The target was a D-alanyl-D-alanine carboxypeptidase family protein from Micrococcales.

Target sequence: MVVNKALPLVPGDYAPTDLVVVGGYEVRAALADPLSRMLAAAAAEGVGLELRSGFRSAAYQEQVHADWTGRLGEPRADEVSARPGHSEHQTGLAVDVGSSSAPACDFEACFEQTAEGRWVAARAGEFGFLVRYTAANQAVTGYAPEGWHLRYVGTDLVAEMRARGVTTLEELFGLPGGPDYR

Starting minibinder: MSFSDRIRSEREAYEFMYRRFGSYFESDEAFERFFDELRRFLEYRQPGRGFEFTEEDFEKFLRQMSI

Backbone model:
Amino acid sequence: MVVNKALPLVPGDYAPTDLVVVGGYEVRAALADPLSRMLAAAAAEGVGLELRSGFRSAAYQEQVHADWTGRLGEPRADEVSARPGHSEHQTGLAVDVGSSSAPACDFEACFEQTAEGRWVAARAGEFGFLVRYTAANQAVTGYAPEGWHLRYVGTDLVAEMRARGVTTLEELFGLPGGPDYR
Amino acid sequence: MSFSDRIRSEREAYEFMYRRFGSYFESDEAFERFFDELRRFLEYRQPGRGFEFTEEDFEKFLRQMSI
Repeated sequence: MVVNKALPLVPGDYAPTDLVVVGGYEVRAALADPLSRMLAAAAAEGVGLELRSGFRSAAYQEQVHADWTGRLGEPRADEVSARPGHSEHQTGLAVDVGSSSAPACDFEACFEQTAEGRWVAARAGEFGFLVRYTAANQAVTGYAPEGWHLRYVGTDLVAEMRARGVTTLEELFGLPGGPDYR
Repeated sequence: MSFSDRIRSEREAYEFMYRRFGSYFESDEAFERFFDELRRFLEYRQPGRGFEFTEEDFEKFLRQMSI
């Protein structure tokens, strides 16, 4: 399941039917064990990795985007908010993580320099998660770097991406990407 | 409800957030966690201001949860 600015979810109001709660956030059942194991592994190493976001519905995304549109107009709203159907959080396969050691860096570029941000960049793949949006892959994914945004794909797919030398799902599957809504 | 140039209490912040977003969450617990993120944002980015925040402050918070 690949979601980006060019590839919306179909139907646009897609919602998973198998949501469960981990650390107070809704995720698809497939993530529950890998996510819990990743958080526990970080904690065992003294790294305070915490959840900050999980599933967000199309209805939620529509309200958020409409609120931005009312404030800024639609062109600017599209720069700061995903349209409904275009957020990876709507799949239930994405989470945002944060730093207990430096919580002021949550959702900021400085997250990548925290103990938590460095740990997740090095170790998330062992648990089947990608750091989805990086500076190196922005031209393909269409989003600015978010060191906190993790996409679950499973360890087999992480291994396949590594074997092929690709860092994006768009490249792995030969799908369109880029910075603009089509 | 009209939004003043700032919300002044936790109750006002909760009511504002619930009115605009509460129906989009699968449970009250999910909404409570979303509200907890606002609390964390205010505590770490605007220390000493409690739940007194402006429309601009809310826009900064919302931007983090919008992608």

Every structure and binding outcome here came from prediction, not measurement.

## Trial 1: Positions 24, 33, 63 and 67

The binder bearing tryptophan in place of Tyr24, leucine in place of Arg33, histidine in place of Arg63 and valine in place of Ile67 was predicted to engage the target less tightly than the starting design. Neither could be placed reliably on the target, so contacts offered no explanation.

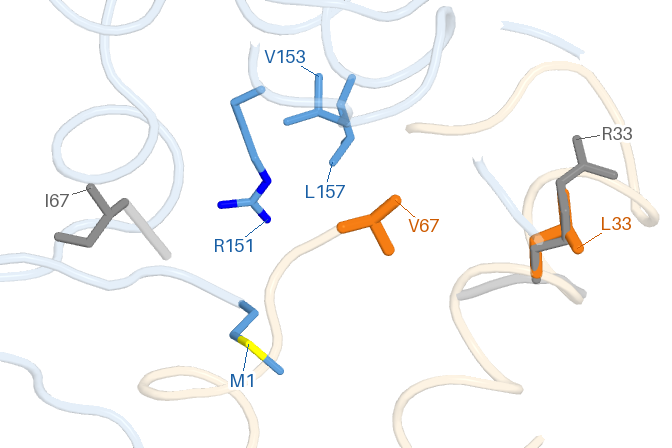
Valine at 67 and leucine at 33 (orange), with the old side chains (gray) overlaid on the new pose, near target Met1, Arg151, Val153 and Leu157 (blue). These views use one predicted model apiece and draw its polar contacts as dashes; the description keeps to bonds found in a majority of the models.

## Trial 2: Two arginines

Giving the starting design histidine in place of Arg33 and glutamate in place of Arg63 led to a predicted loss of binding. Where the binder sat remained uncertain.

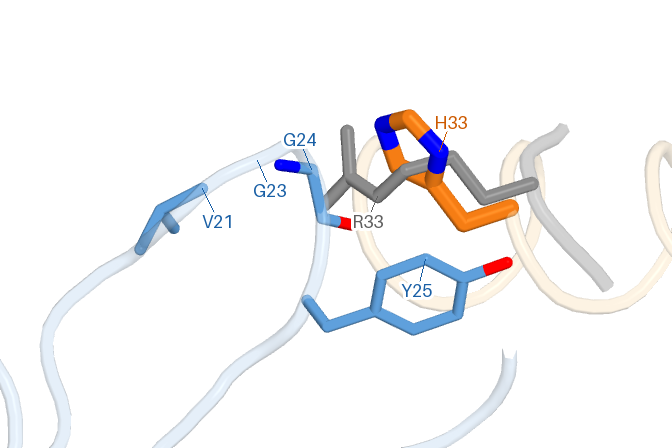
Histidine in place of Arg33, near target Val21, Gly23, Gly24 and Tyr25.

## Trial 3: Helices 1 and 3

With tyrosine in place of Arg20, leucine in place of both Phe21 and Glu59, and glutamate in place of Leu62, computed affinity fell. Again, no dependable interface emerged to show why.

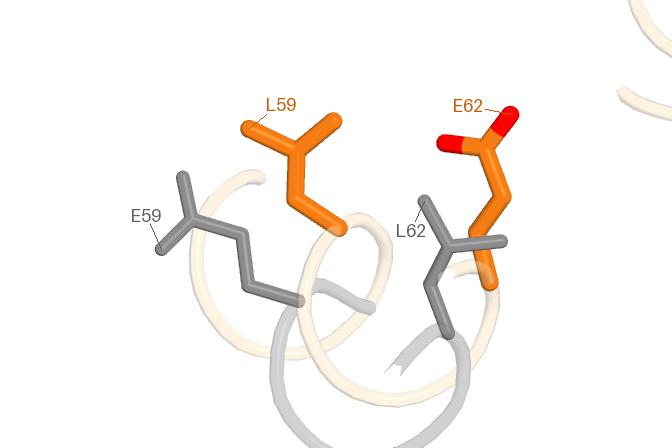
Glutamate at 62 and leucine at 59, with the old binder overlaid on the new pose.

## Trial 4: Positions 21 and 59

The binder with aspartate in place of Phe21 and methionine in place of Glu59 was expected to hold the target less tightly. Its placement was also unresolved, and the starting sequence remained the best design so far.

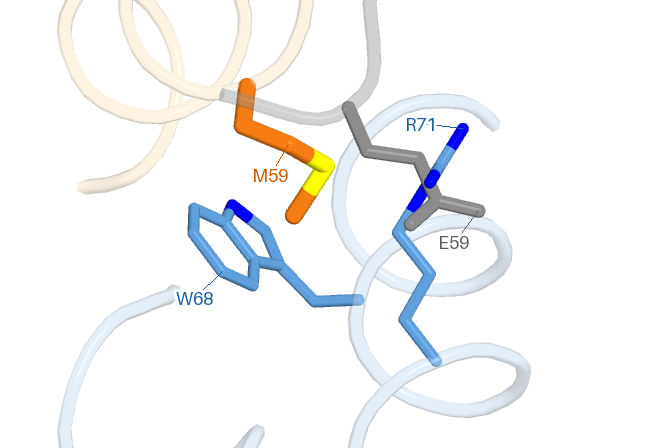
Methionine in place of Glu59, near target Trp68 and Arg71.

## Trial 5: Three phenylalanines and an arginine

Taking on alanine in place of Phe25, leucine in place of Phe34, tyrosine in place of Phe58 and lysine in place of Arg63 brought a large predicted improvement in binding. All four were carried forward.

The binder now had a well-defined seat. Its loop residue Ala25 and helix 2 residue Leu34 rested against target Tyr60. On helix 3, Tyr58 lay against target Arg71 and hydrogen-bonded to Asp67, which phenylalanine's side chain cannot do. Lys63 touched target Phe107, hydrogen-bonded to its backbone and formed a salt bridge with Glu108. No single replacement could be given the credit.

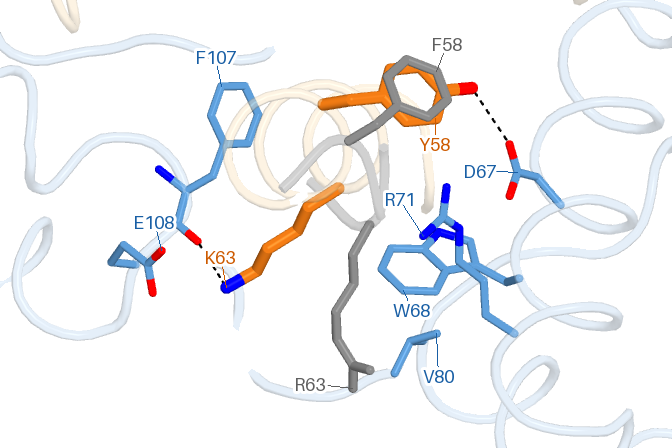
Lysine at 63 and tyrosine at 58, with target Asp67, Trp68, Arg71, Phe107 and Glu108.

## Trial 6: Position 44

Modelled affinity dropped with arginine in place of Tyr44. This helix 2 tyrosine had hydrogen-bonded to target Arg52 and leaned on both it and Pro103. Arginine gained a salt bridge to target Asp106 but put a positive charge beside Arg52. Repulsion and the lost hydrogen bond probably outweighed the new pairing, and tyrosine stayed.

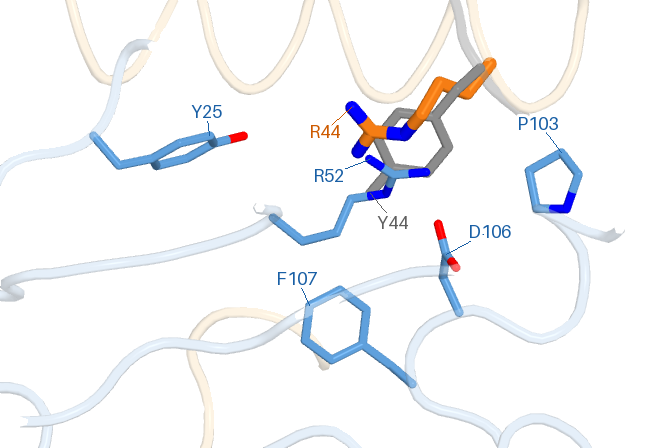
Arginine in place of Tyr44, with target Arg52, Pro103 and Asp106.

## Trial 7: Two tyrosines

The binder bearing tyrosine in place of both Leu34 and Ile67 was predicted to engage far less tightly than the best design so far.

Both tyrosines kept the old packing and added hydrogen bonds, Tyr34 to target Ser57 and the terminal Tyr67 to the target backbone at Glu79 and Ala144. However, binder Tyr24, Ala25 and Ala30 lost contacts with target Tyr60. The bulkier rings may have shifted the binder, and neither was kept.

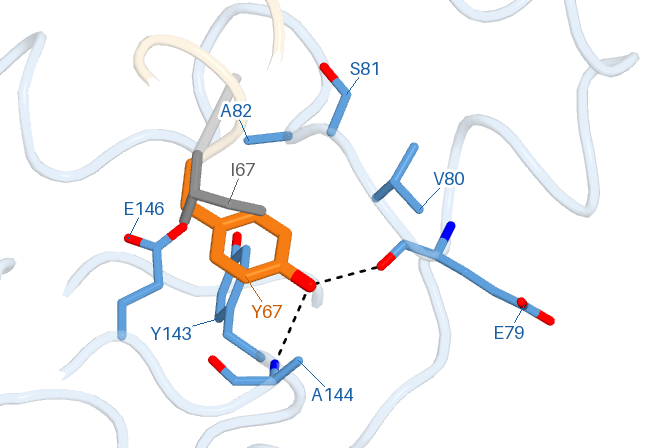
Tyrosine in place of Ile67, with target Glu79, Ser81, Tyr143, Ala144 and Glu146.

## Trial 8: Position 30

Aspartate in place of Ala30 improved predicted binding and was carried forward. This helix 2 alanine had offered target Tyr60 only a backbone hydrogen bond. Aspartate kept it and added packing and a side-chain hydrogen bond, plausibly helping because a carboxylate is a good acceptor for a tyrosine hydroxyl.

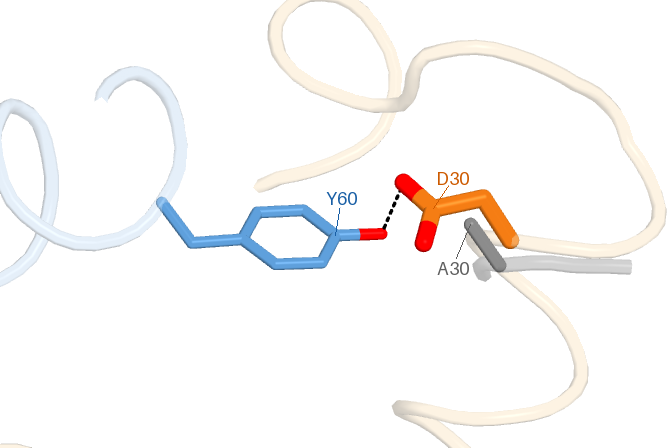
Aspartate in place of Ala30, beside target Tyr60.

## Trial 9: A charge reversal

Computed affinity was about the same with lysine in place of Glu59. The helix 3 glutamate's salt bridge to target Arg71 disappeared, but lysine still lay against that arginine and also reached target Trp68. Packing by its long side chain may have offset the loss. Glutamate was retained.

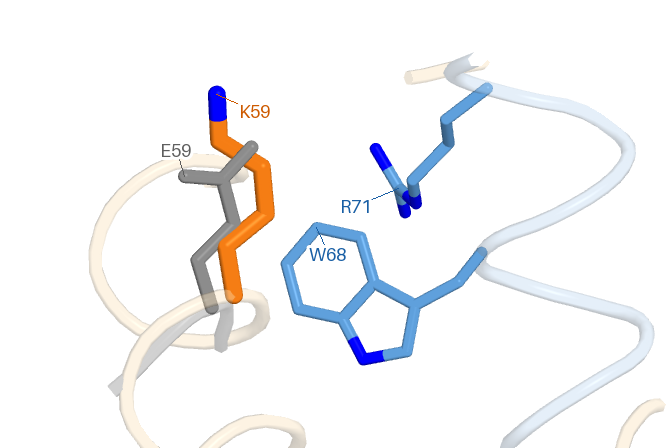
Lysine in place of Glu59, with target Trp68 and Arg71.

## Trial 10: Positions 37 and 63

The binder with glutamine in place of Glu37 and leucine in place of Lys63 was predicted to grip more tightly, and became the best design so far.

On helix 2, Gln37 touched target Tyr25 as glutamate had. Leu63 traded lysine's contacts with target Phe107 and Glu108 for packing against Trp68, whose broad ring suits a nonpolar partner. Binder Glu59 also reached that ring. This packing may explain the gain, though neither replacement was tested alone.

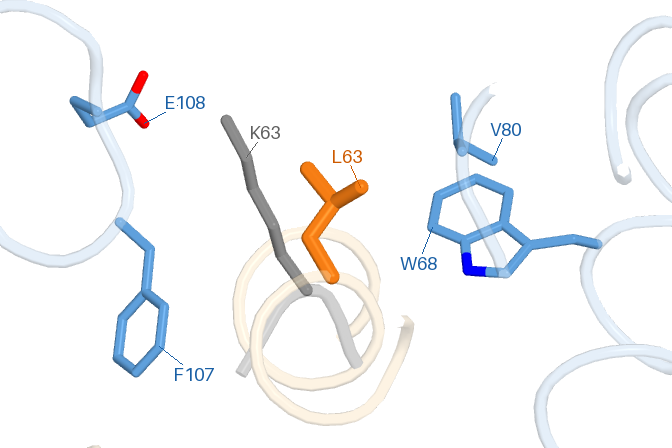
Leucine in place of Lys63, with target Trp68, Val80, Phe107 and Glu108.

## Trial 11: Positions 62 and 66

Introducing aspartate in place of Leu62 and valine in place of Ser66 caused a large predicted loss of binding.

Leu62, on helix 3, had nestled against target Val64, Asp67 and Trp68, while Ser66, in the tail, had hydrogen-bonded to that tryptophan. The variant could not be placed reliably and was dropped. A negative charge beside target Asp67, the missing serine hydroxyl, or both could have been responsible.

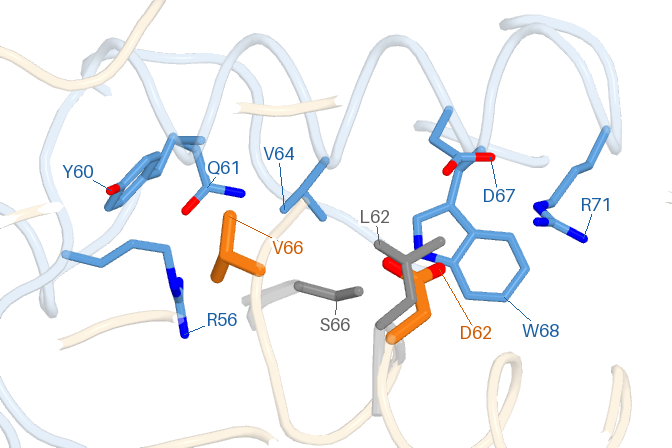
Valine at 66 and aspartate at 62, overlaid on the earlier pose, with target Gln61, Val64, Asp67 and Trp68.

## Trial 12: Helices 2 and 3

With glutamate in place of Asp30, phenylalanine in place of both Leu34 and Tyr58, and arginine in place of Leu63, modelled affinity fell sharply.

Phe34 and Arg63 still met target Tyr60 and Trp68, respectively. But position 30 lost its hydrogen bonds to target Tyr60, and Phe58 lost the one to target Asp67 and only grazed Arg71. These losses probably mattered, though their effects could not be separated. None of the four was kept.

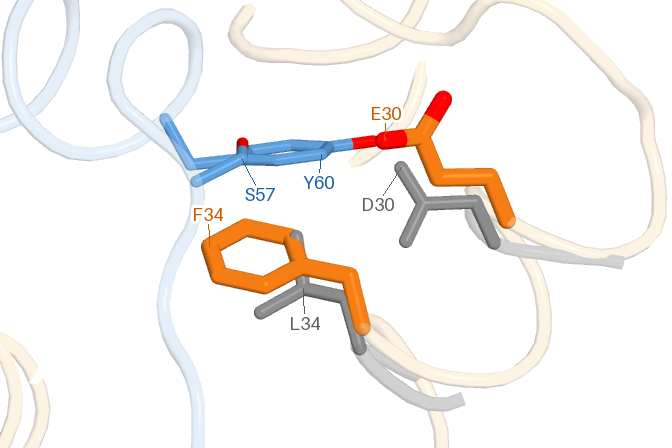
Glutamate at 30 and phenylalanine at 34, with target Ser57 and Tyr60.

## Trial 13: Position 62

The binder bearing threonine in place of Leu62 was expected to engage far less tightly. The shorter, polar threonine hydrogen-bonded to target Arg71 but gave up packing against Val64, Asp67 and Trp68. Binder Glu55 and Glu59 also lost their salt bridges to that arginine. The site appeared to need nonpolar bulk, and leucine stayed.

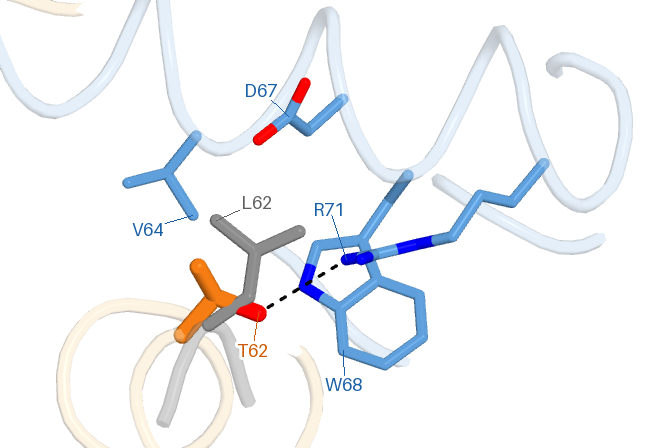
Threonine in place of Leu62, with target Val64, Asp67, Trp68 and Arg71.

## Trial 14: Positions 21 and 64

Glycine in place of Phe21 and arginine in place of Gln64 produced a large loss of computed binding, and both were discarded.

Phe21, on helix 1, had covered target Tyr60, Gln63 and Val64. Gln64, on helix 3, had touched target Phe107 and made a backbone hydrogen bond to Arg56. Glycine removes the ring and tends to destabilize helices, but the variant's placement was too uncertain to assign a cause.

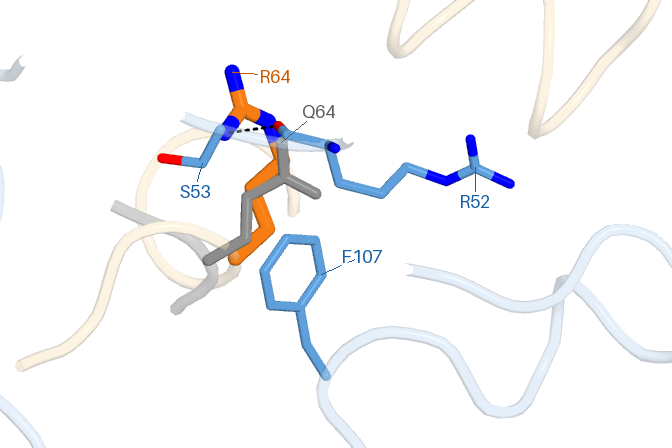
Arginine in place of Gln64, near target Arg52, Ser53 and Phe107.

## Trial 15: Position 66

Predicted affinity was greatly reduced with threonine in place of Ser66. Backbone hydrogen bonds to target Gln61, Ser81 and Ala82 survived, but the side-chain bond to Trp68 gave way to simple packing. Threonine also has a hydroxyl, so its extra methyl group may have turned that group away. Serine stayed.

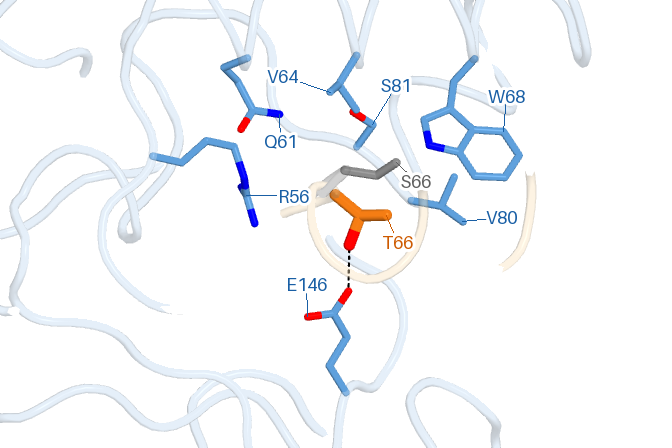
Threonine in place of Ser66, with target Gln61, Trp68 and Ser81.

## What the target wanted

The overall best came from trial 10, with predicted binding far above the start: MSFSDRIRSEREAYEFMYRRFGSYAESDEDFERLFDQLRRFLEYRQPGRGFEFTEEDYEKFLLQMSI

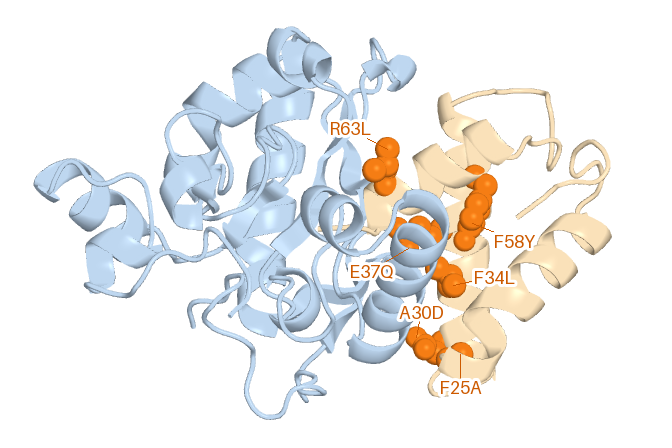
The final complex, with the target pale blue, the binder pale orange and side chains differing from the start as orange spheres.

The predictions favored, most clearly, a nonpolar leucine at binder position 62 against target Val64 and Trp68, a small serine at 66 bonding to that tryptophan, aspartate at 30 bonding to target Tyr60, and tyrosine over arginine at 44 beside target Arg52.

Grouped replacements gave less direct support to binder Phe21, Ala25 and Leu34 as nonpolar cover for target Tyr60, to Tyr58 as a donor to target Asp67, and to Gln37, Leu63 and Ile67 for packing. The predictions argued against small polar residues at 62, branching at 66, and tyrosines at 34 and 67 together. New hydrogen bonds did not pay when established packing was lost around target Tyr60 or Val64.